The target is a four-helix bundle copper-binding protein from Arthrobacter.

Target sequence: MMTTHPRTEGTPAQNHSVLAAITALIECAQTCTSCVDACLAEDDLPHLVACIRRNRDCADLCRVTADTLTRRTLLNVMLLKQLLLACRTACNACAIECGKHDHPHCMICADVCTTAERALSDLLQAPSVTPHRGL

Starting minibinder sequence: MKTEDEKILEYLEKAIKEIEAELEIYKKAAEEGDDEAFQAYVFAVRILEKIKHLVFIVKRRERRKKRRKKQ

Predicted complex (target, then binder):
């Protein structure tokens, strides 16, 4: 998709990093949503409230960030940087919270959130992926 | 020391500022027939609404934490 977009900017390596981040964010959002649903069905639900909150926030931020990364006509690099930072913070917090719980869906979610956090970190630390203002 | 929620709020508030600063530019260009500016405006409004909603939820949760009384 990114490599065929009529306004593709950046090198093939930069476009692959953005695509990798979009893919990780979409998977993370769906995994977090599934984890919330699974948490609501557990007998120890009162112990999972913090996990549910982190998963909802993470899913919402992952979706909004993936939408922004996909949108080629939005050129505001400062907006994108703030969203990437917020999303990475939420993914990290979600991974830590999910990792506190022994349920298989929490463990899977922690792994997926960690992968998303790494993809976001890679994107933030690759100035050649961003315009001259950094991202 | 900032909590994770406080960091998220700070980043999202800056994102709101960035979107709001550009909305009027996109709107004016769209009114003058710039189709790309029109699409940017529609998208920016959608993202702004989503970000503001997230800020509202997180702030409401933070206020409830501050209103808890110490035993």
């Amino acid at each position: 998709m990114m490599t065929t977009h009529p306004r593709t900017e950046g090198t093939p390596a930069q476009n692959h990093s953005v695509l990798a981040a979009i893919t990780a964010l979409i998977e993370c959002a769906q995994t977090c949503t599934s984890c919330v649903d699974a948490c609501l069905a557990e007998d120890d639900l009162p112990h999972l409230v913090a996990c549910i909150r982190r998963n909802r926030d993470c899913a919402d931020l992952c979706r909004v960030t993936a939408d922004t990364l996909t949108r080629r006509t939005l050129l505001n690099v400062m907006l994108l940087k703030q969203l990437l930072l917020a999303c990475r913070t939420a993914c990290n917090a979600c991974a830590i919270e999910c990792g506190k719980h022994d349920h298989p869906h929490c463990m899977i979610c922690a792994d997926v959130c960690t992968t998303a956090e790494r993809a976001l970190s890679d994107l933030l630390q690759a100035p050649s992926v961003t315009p001259h203002r950094g991202l | 020391m900032k909590t994770e929620d406080e960091k998220i709020l700070e980043y999202l508030e800056k994102a709101i500022k960035e979107i709001e600063a550009e909305l009027e530019i996109y709107k004016k260009a769209a009114e003058e027939g710039d189709d790309e500016a029109f699409q940017a405006y529609v998208f920016a409004v959608r993202i702004l609404e989503k970000i503001k909603h997230l800020v509202f939820i997180v702030k409401r949760r933070e206020r409830r934490k501050k209103r808890r009384k110490k035993q």

All structures and effects described here are computed, with each outcome drawn from a comparison of predicted interfaces rather than from an experiment.

Step 1 makes the mutations A15M and A40T. The binder's Ala15 only grazes target Leu79 and Gln82, and its Ala40 just reaches target Thr73. Predicted binding is greatly reduced. Met15 meets target Leu83 and Thr40 meets Leu74, but the binder shifts and its Ile51 loses Leu83. These small residues may leave little room for larger ones.

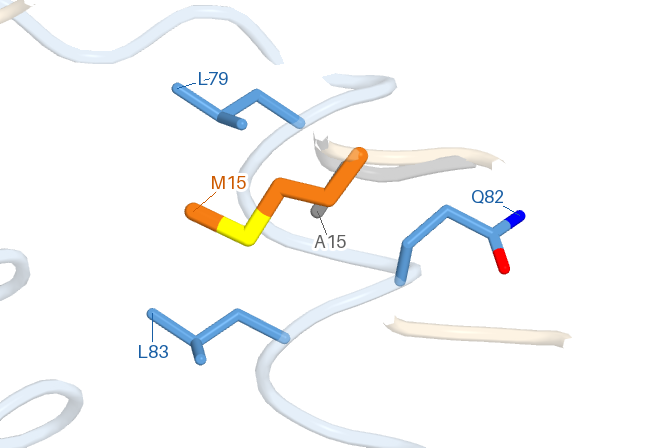
A15M beside target Leu79, Gln82 and Leu83, with the old side chain in gray, the new one in orange and target residues in blue. Each close-up shows one of several predicted models, with close polar atoms joined by dashes; the text goes by what most predictions agree on, which may be fewer bonds.

Step 2 pairs E4D with R61E. Glu4, on the binder's first helix, rests on target Thr89 and Ala93. Arg61, on its second, lies against target Arg53 and forms a salt bridge with Asp57. Predicted binding is essentially unchanged, and the starting design remains the parent sequence. In a shifted pose, Asp4 touches target Ile96, while Glu61 touches Ala50 and pairs with Arg54. This mixed-charge patch seems to offer a partner for either sign.

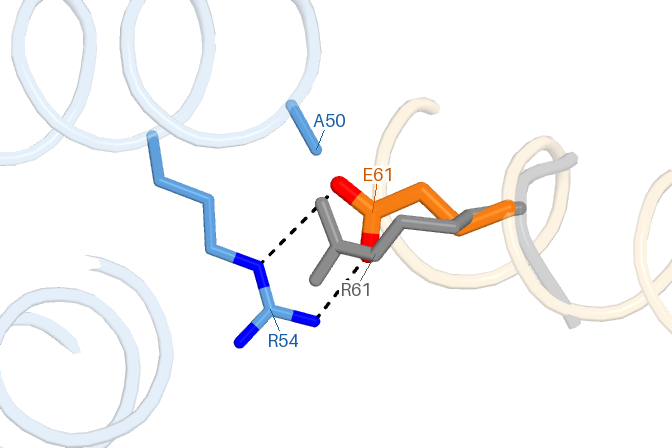
R61E with target Ala50 and Arg54, the old binder overlaid on the new pose.

Step 3 combines E4D, I8V and L12F. Alongside Glu4 on target Thr89 and Ala93, the binder's Ile8 covers Thr89 and Ala90, and its Leu12 sits against Leu61 and Ala86. The variant comes out far behind in the prediction, with no reliable placement on the target. Since E4D was tolerated in step 2, the likelier cause is a poorer hydrophobic fit at position 8 or 12.

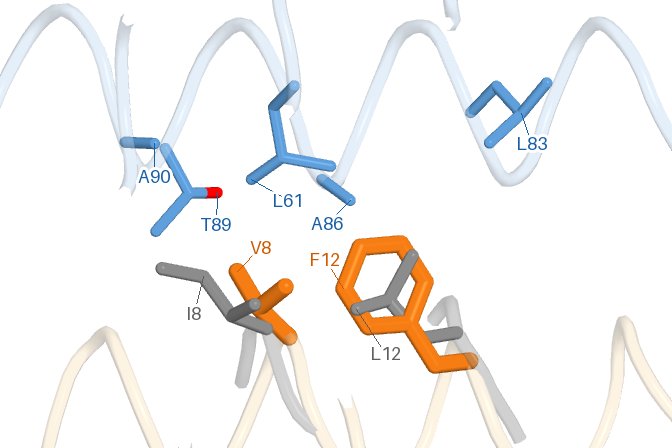
L12F and I8V overlaid on the earlier pose, with target Leu61, Leu83, Ala86, Thr89 and Ala90.

Step 4 introduces E4Y and R61D, replacing the glutamate on target Thr89 and Ala93 and the arginine paired with target Asp57. Predicted binding is improved, and this variant becomes the parent sequence. Tyr4 keeps both old contacts, adds target Arg54 and hydrogen-bonds to Asp57. Asp61 forms salt bridges with target Arg53 and Arg56, although it sits near the like-charged Asp57. A ring with a hydroxyl plausibly suits a site that is part nonpolar and part charged, but either mutation could account for the gain.

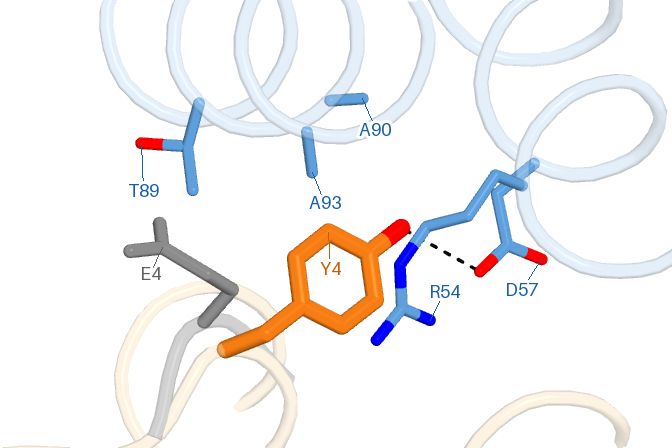
E4Y among target Arg54, Asp57, Thr89, Ala90 and Ala93.

Step 5 tries Y11Q and E22R. The binder's Tyr11 lies over target Leu85 and Ala86, and its Glu22 hydrogen-bonds to Asn76 in a target loop. This pair comes out behind in the prediction. Gln11 keeps both neighbors and adds a hydrogen bond to target Thr89, but Arg22 only brushes Asn76, and binder Tyr26 and Glu36 lose target Leu74. A weaker hold on the loop, or the missing ring, may be responsible.

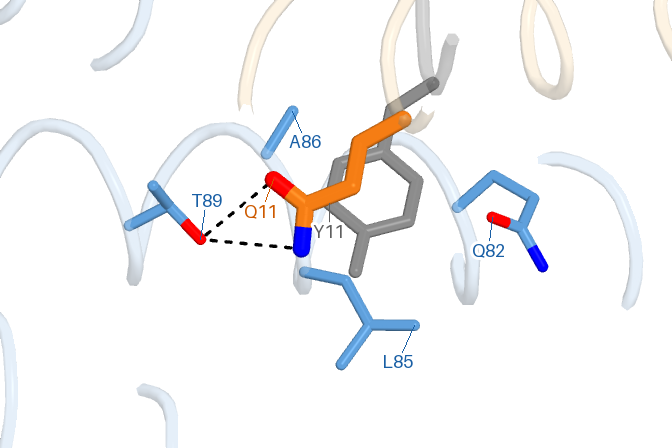
Y11Q near target Gln82, Leu85, Ala86 and Thr89.

Step 6 brings K50L, V58L and K65R. The binder's Lys50 touches target Val64 and pairs with Asp67, Val58 skims target Asp57, and Lys65 is near the like-charged Arg54. The prediction is about level with the parent sequence. Leu50 retains Val64, Leu58 remains peripheral, and Arg65 now neighbors target Arg53. The salt bridge to Asp67 appears dispensable.

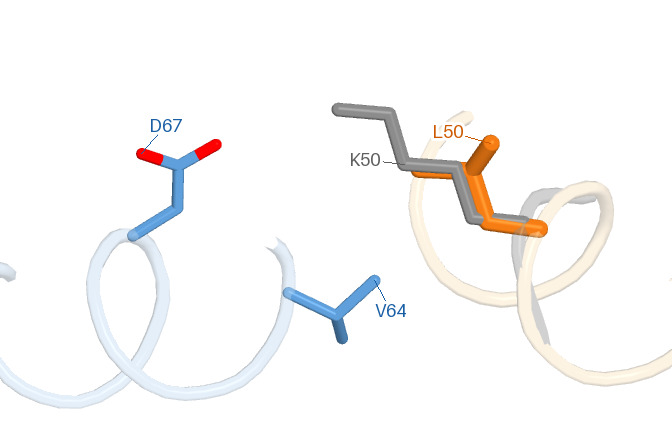
K50L next to target Val64 and Asp67.

Step 7 makes Y4R, E36V and I51Q. Tyr4 spans target Arg54, Asp57, Thr89 and Ala93. The binder's Glu36 pairs with target Arg7 and touches Thr73 and Leu74, while its Ile51 contacts Leu83. Predicted binding is sharply reduced, and no dependable complex emerges. Placing a positive charge by target Arg54 or a polar amide against Leu83 could each be costly, as could losing the Arg7 pairing.

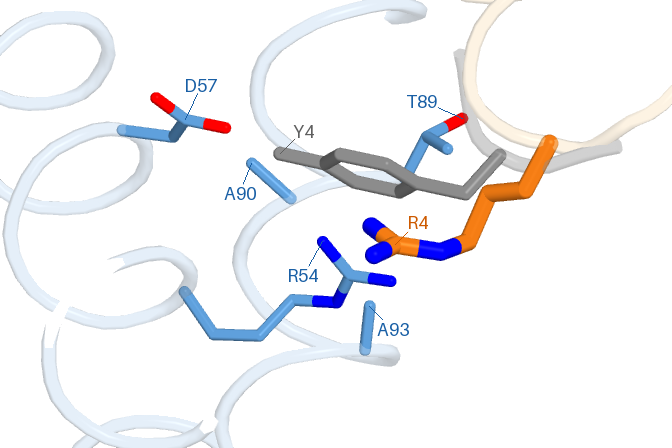
Y4R overlaid on the earlier pose, with target Arg54, Asp57, Thr89, Ala90 and Ala93.

Step 8 tests Y4H, E22S and D61K. In the parent sequence, Tyr4 hydrogen-bonds to target Asp57, Glu22 hydrogen-bonds to Asn76, and Asp61 pairs with Arg53 and Arg56. The design falls far behind in the prediction. His4 keeps target Thr89 and Ala93 and bonds to Asn92, but no longer reaches Arg54 or Asp57. Ser22 still bonds to Asn76, and Lys61 pairs with Asp57 close to Arg54. The lost tyrosine may matter, though these modest rearrangements do not explain so large a drop.

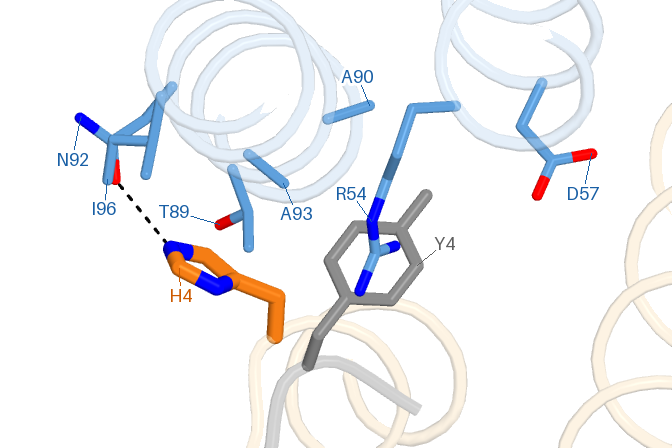
Y4H with target Arg54, Asp57, Thr89, Ala90, Asn92, Ala93 and Ile96.

Step 9 combines E22I and Y26W, both facing the target's loop, where Glu22 bonds to Asn76 and Tyr26 leans on Leu74. Predicted binding is much reduced, leaving the binder's position uncertain. An isoleucine side chain cannot hydrogen-bond, and tryptophan may be too bulky here.

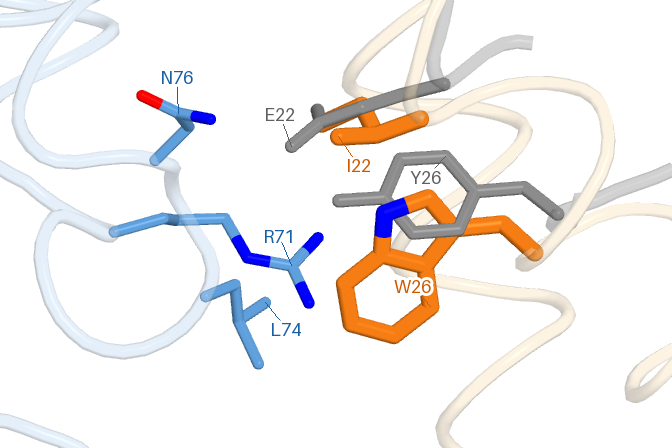
E22I and Y26W with target Arg71, Leu74 and Asn76.

Step 10 introduces Y11R, I51D and K65E. The binder's Tyr11 covers target Leu85 and Ala86, Ile51 meets Leu83, and Lys65 lies near Arg54. The variant comes out far behind in the prediction. It adopts a different pose in which none of the new residues holds a consistent contact. Putting charges against the target's leucines probably outweighs any relief of repulsion at position 65.

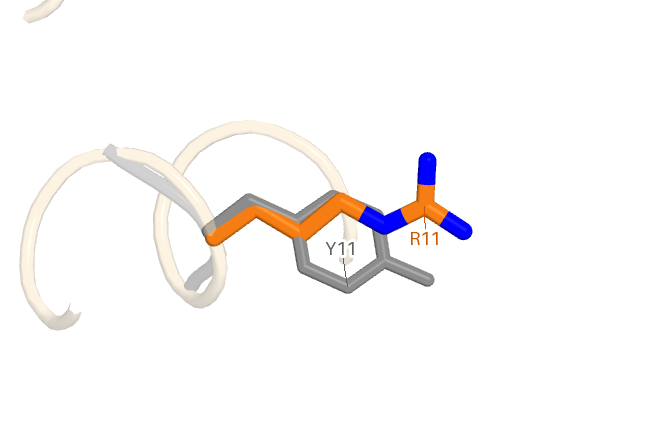
Y11R, with the old binder overlaid on the new pose and no target residue close enough to draw.

Step 11 makes L12V, I19K and E36I. The binder's Leu12 contacts target Ala86, Ile19 contacts Leu79, and Glu36 reaches Arg7, Thr73 and Leu74. Predicted binding is heavily reduced, and no trustworthy binding mode is found. Valine shortens one hydrophobic contact and lysine brings charge to another, either of which might undermine the first helix's fit.

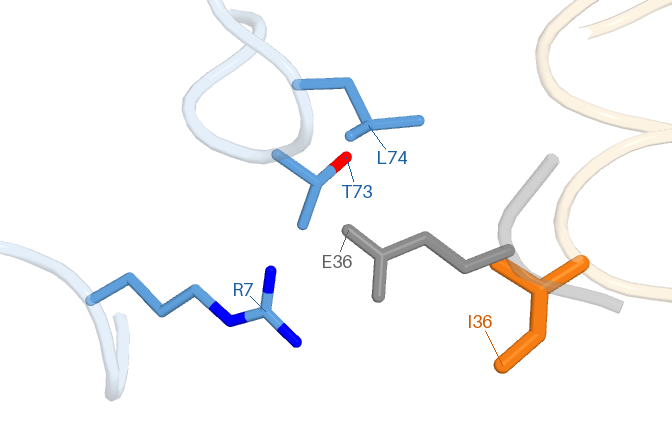
E36I overlaid on the earlier pose, with target Arg7, Thr73 and Leu74.

Step 12 tries E18K, I19D and I47L. Binder Glu18 lies along target Met78 and Leu79, Ile19 also meets Leu79, and Ile47 sits on Val64. This set lands far behind in the prediction. The binder shifts, Lys18 and Leu47 find no lasting partner, and Asp19 only grazes target Leu75 and Asn76. Together with step 11, this suggests that charge of either sign is unwelcome beside Leu79.

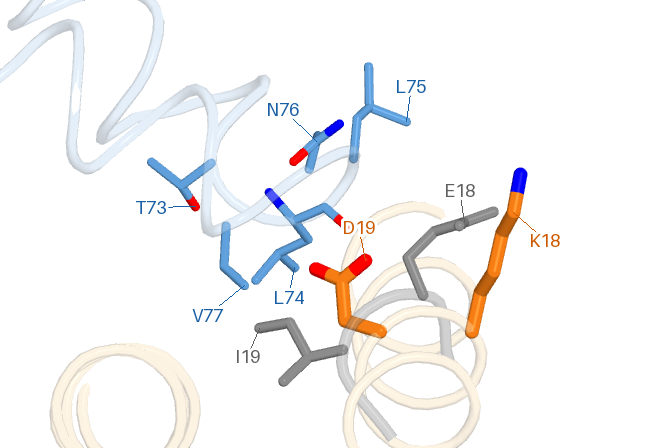
E18K and I19D with target Thr73, Leu74, Leu75, Asn76 and Val77, the old binder overlaid on the new pose.

Step 13 changes the second helix with F43H, I47D and I51Y. Phe43 lies against target Asp67, Thr68 and Arg71, Ile47 against Val64, and Ile51 against Leu83. Predicted binding is reduced by a wide margin. The binder takes up another pose, with all three new residues lacking stable contacts. Making this hydrophobic stripe more polar likely removes much of its reason to face the target.

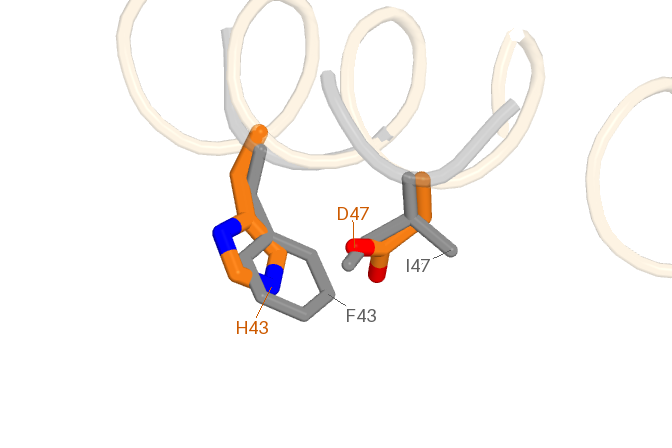
F43H and I47D, with the old binder overlaid on the new pose and no target residue within drawing range.

Step 14 combines E22D, E36I and D61R. Glu22 bonds to target Asn76, Glu36 pairs with target Arg7, and Asp61 pairs with Arg53 and Arg56. Predicted binding stays about the same. Asp22 preserves the hydrogen bond, Ile36 has no regular partner, and Arg61 pairs with target Asp57. Neither the Arg7 salt bridge nor an acid at position 61 looks essential, which points toward Tyr4 in step 4 and away from E36I in step 11.

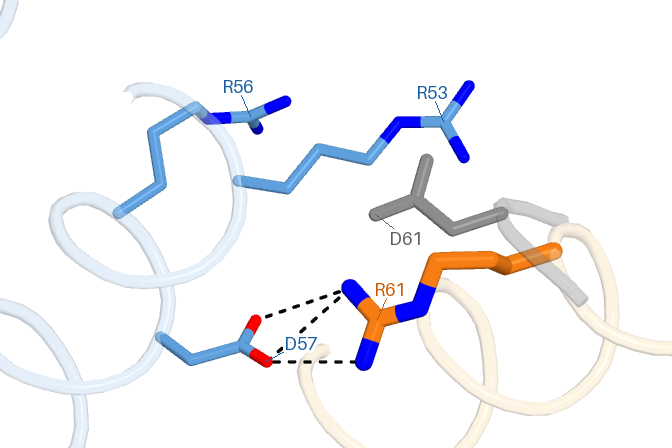
D61R with target Arg53, Arg56 and Asp57.

Step 15 makes E22D, K50Q and L54I. Glu22 bonds to target Asn76, Lys50 contacts Val64 and Asp67, and the binder's Leu54 rests on target Asp60 and Leu61. The variant comes out ahead in the prediction and becomes the parent sequence. Asp22 keeps its hydrogen bond, Gln50 keeps Val64 without the salt bridge, and Ile54 keeps both neighbors. Binder Leu12 also gains target Leu61. A snugger fit around that leucine is possible, but the contacts do not single out a cause.

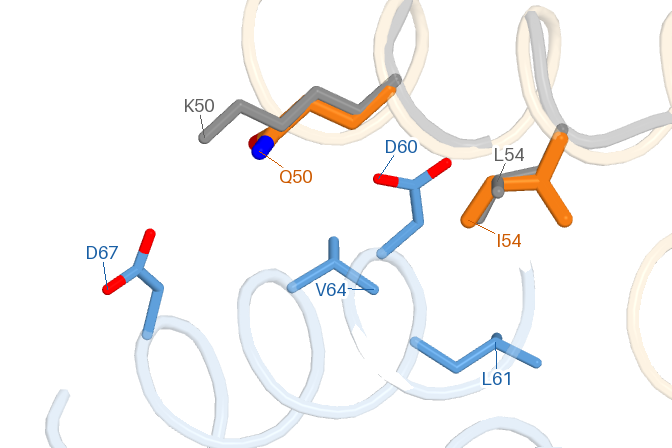
L54I and K50Q with target Asp60, Leu61, Val64 and Asp67.

Step 16 tests K14H, I54V and V58R. Binder Lys14 touches target Gln82, Ile54 sits on Asp60 and Leu61, and Val58 is just within reach of Asp57. Predicted binding is reduced. His14 and Val54 keep the same partners, and Arg58 pairs with target Asp57 near the like-charged Arg54, while Tyr4 loses both of those residues. Arg58 may compete with the tyrosine, or valine may fill its site less well.

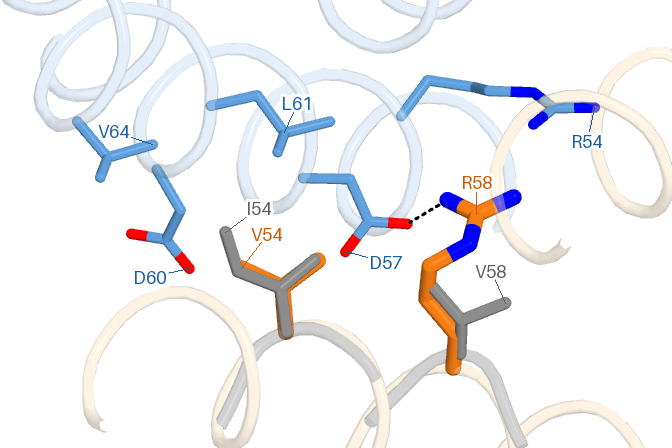
I54V and V58R with target Arg54, Asp57, Asp60, Leu61 and Val64.

Step 17 pairs Y4Q with Q50V. Tyr4 reaches target Arg54, Asp57, Thr89 and Ala93, and Gln50 touches Val64. The result is far behind in the prediction, without a credible docked arrangement. Position 50 accepted leucine in step 6, so the missing ring is a reasonable suspect, although branched valine could also suit the helix poorly.

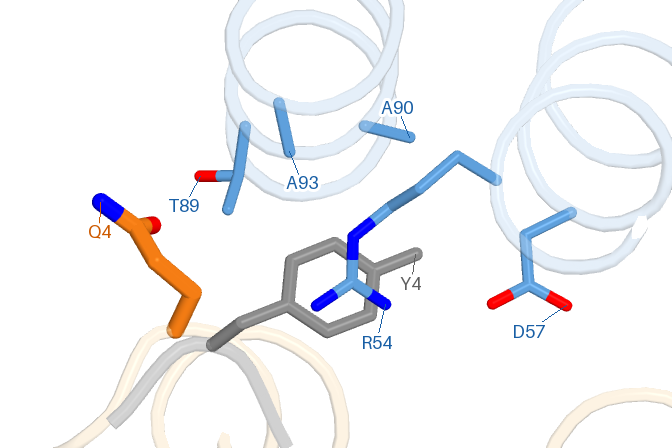
Y4Q overlaid on the earlier pose, with target Arg54, Asp57, Thr89, Ala90 and Ala93.

Step 18 introduces K7L, E36Q and A40W. The binder's Lys7 touches target Thr89, Glu36 pairs with target Arg7, and Ala40 lightly brushes Arg71 and Leu74. Predicted binding is effectively unchanged, so the parent sequence stays. Leu7 keeps Thr89, Gln36 loses its partner, and Trp40 lies against target Thr73 and Leu74, hydrogen-bonding to the threonine. Position 40 evidently has room for bulk, which makes A15M the likelier problem in step 1.

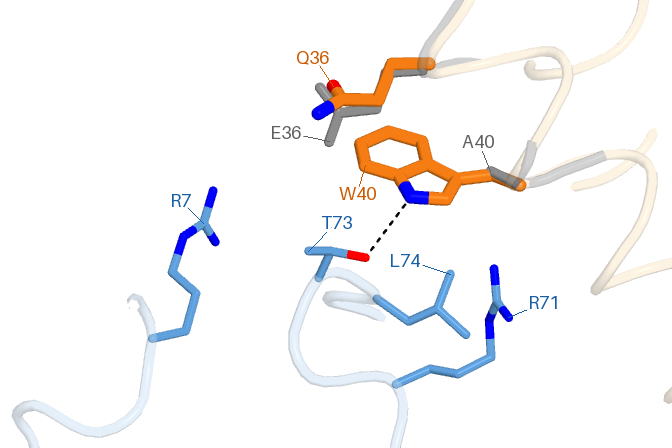
A40W and E36Q with target Arg7, Arg71, Thr73 and Leu74.

The best design overall is that of step 15, carrying E4Y, E22D, K50Q, L54I and R61D. It comes out ahead of the starting design in the prediction, and its interface is modelled with confidence.

Final sequence: MKTYDEKILEYLEKAIKEIEADLEIYKKAAEEGDDEAFQAYVFAVRILEQIKHIVFIVKRDERRKKRRKKQ

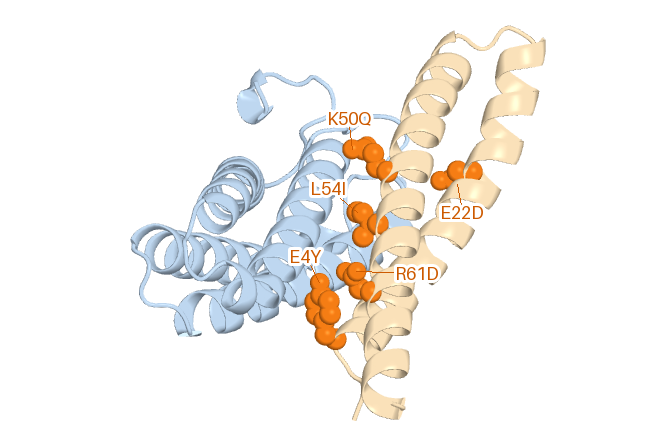
The final complex, with the target in pale blue, the binder in pale orange and side chains that differ from the start as orange spheres.

For this target, the predictions favor a hydrophobic face shared between two helices, with the caveat that every step changed several positions at once. On the first helix, Ile8, Tyr11, Leu12 and Ile19 cover target Thr89, Leu85, Ala86, Leu61 and Leu79. On the second, Phe43, Ile47, Ile51 and Ile54 meet target Arg71, Val64, Leu83 and Leu61. Around this core, the favored choices are tyrosine at position 4, reaching from target Thr89 and Ala93 to Arg54 and Asp57, an acidic hydrogen-bond partner for target Asn76 at position 22, and probably a small residue at position 15.

Binder positions 7, 36, 40, 50 and 61 appear more permissive, and their individual salt bridges, where present, seem to add little to predicted binding. The predictions argue against charged or polar replacements at positions 11, 19, 47 and 51, against shrinking the side chains at 8, 12 and 54, and against giving up Tyr4 or the hydrogen bond to target Asn76.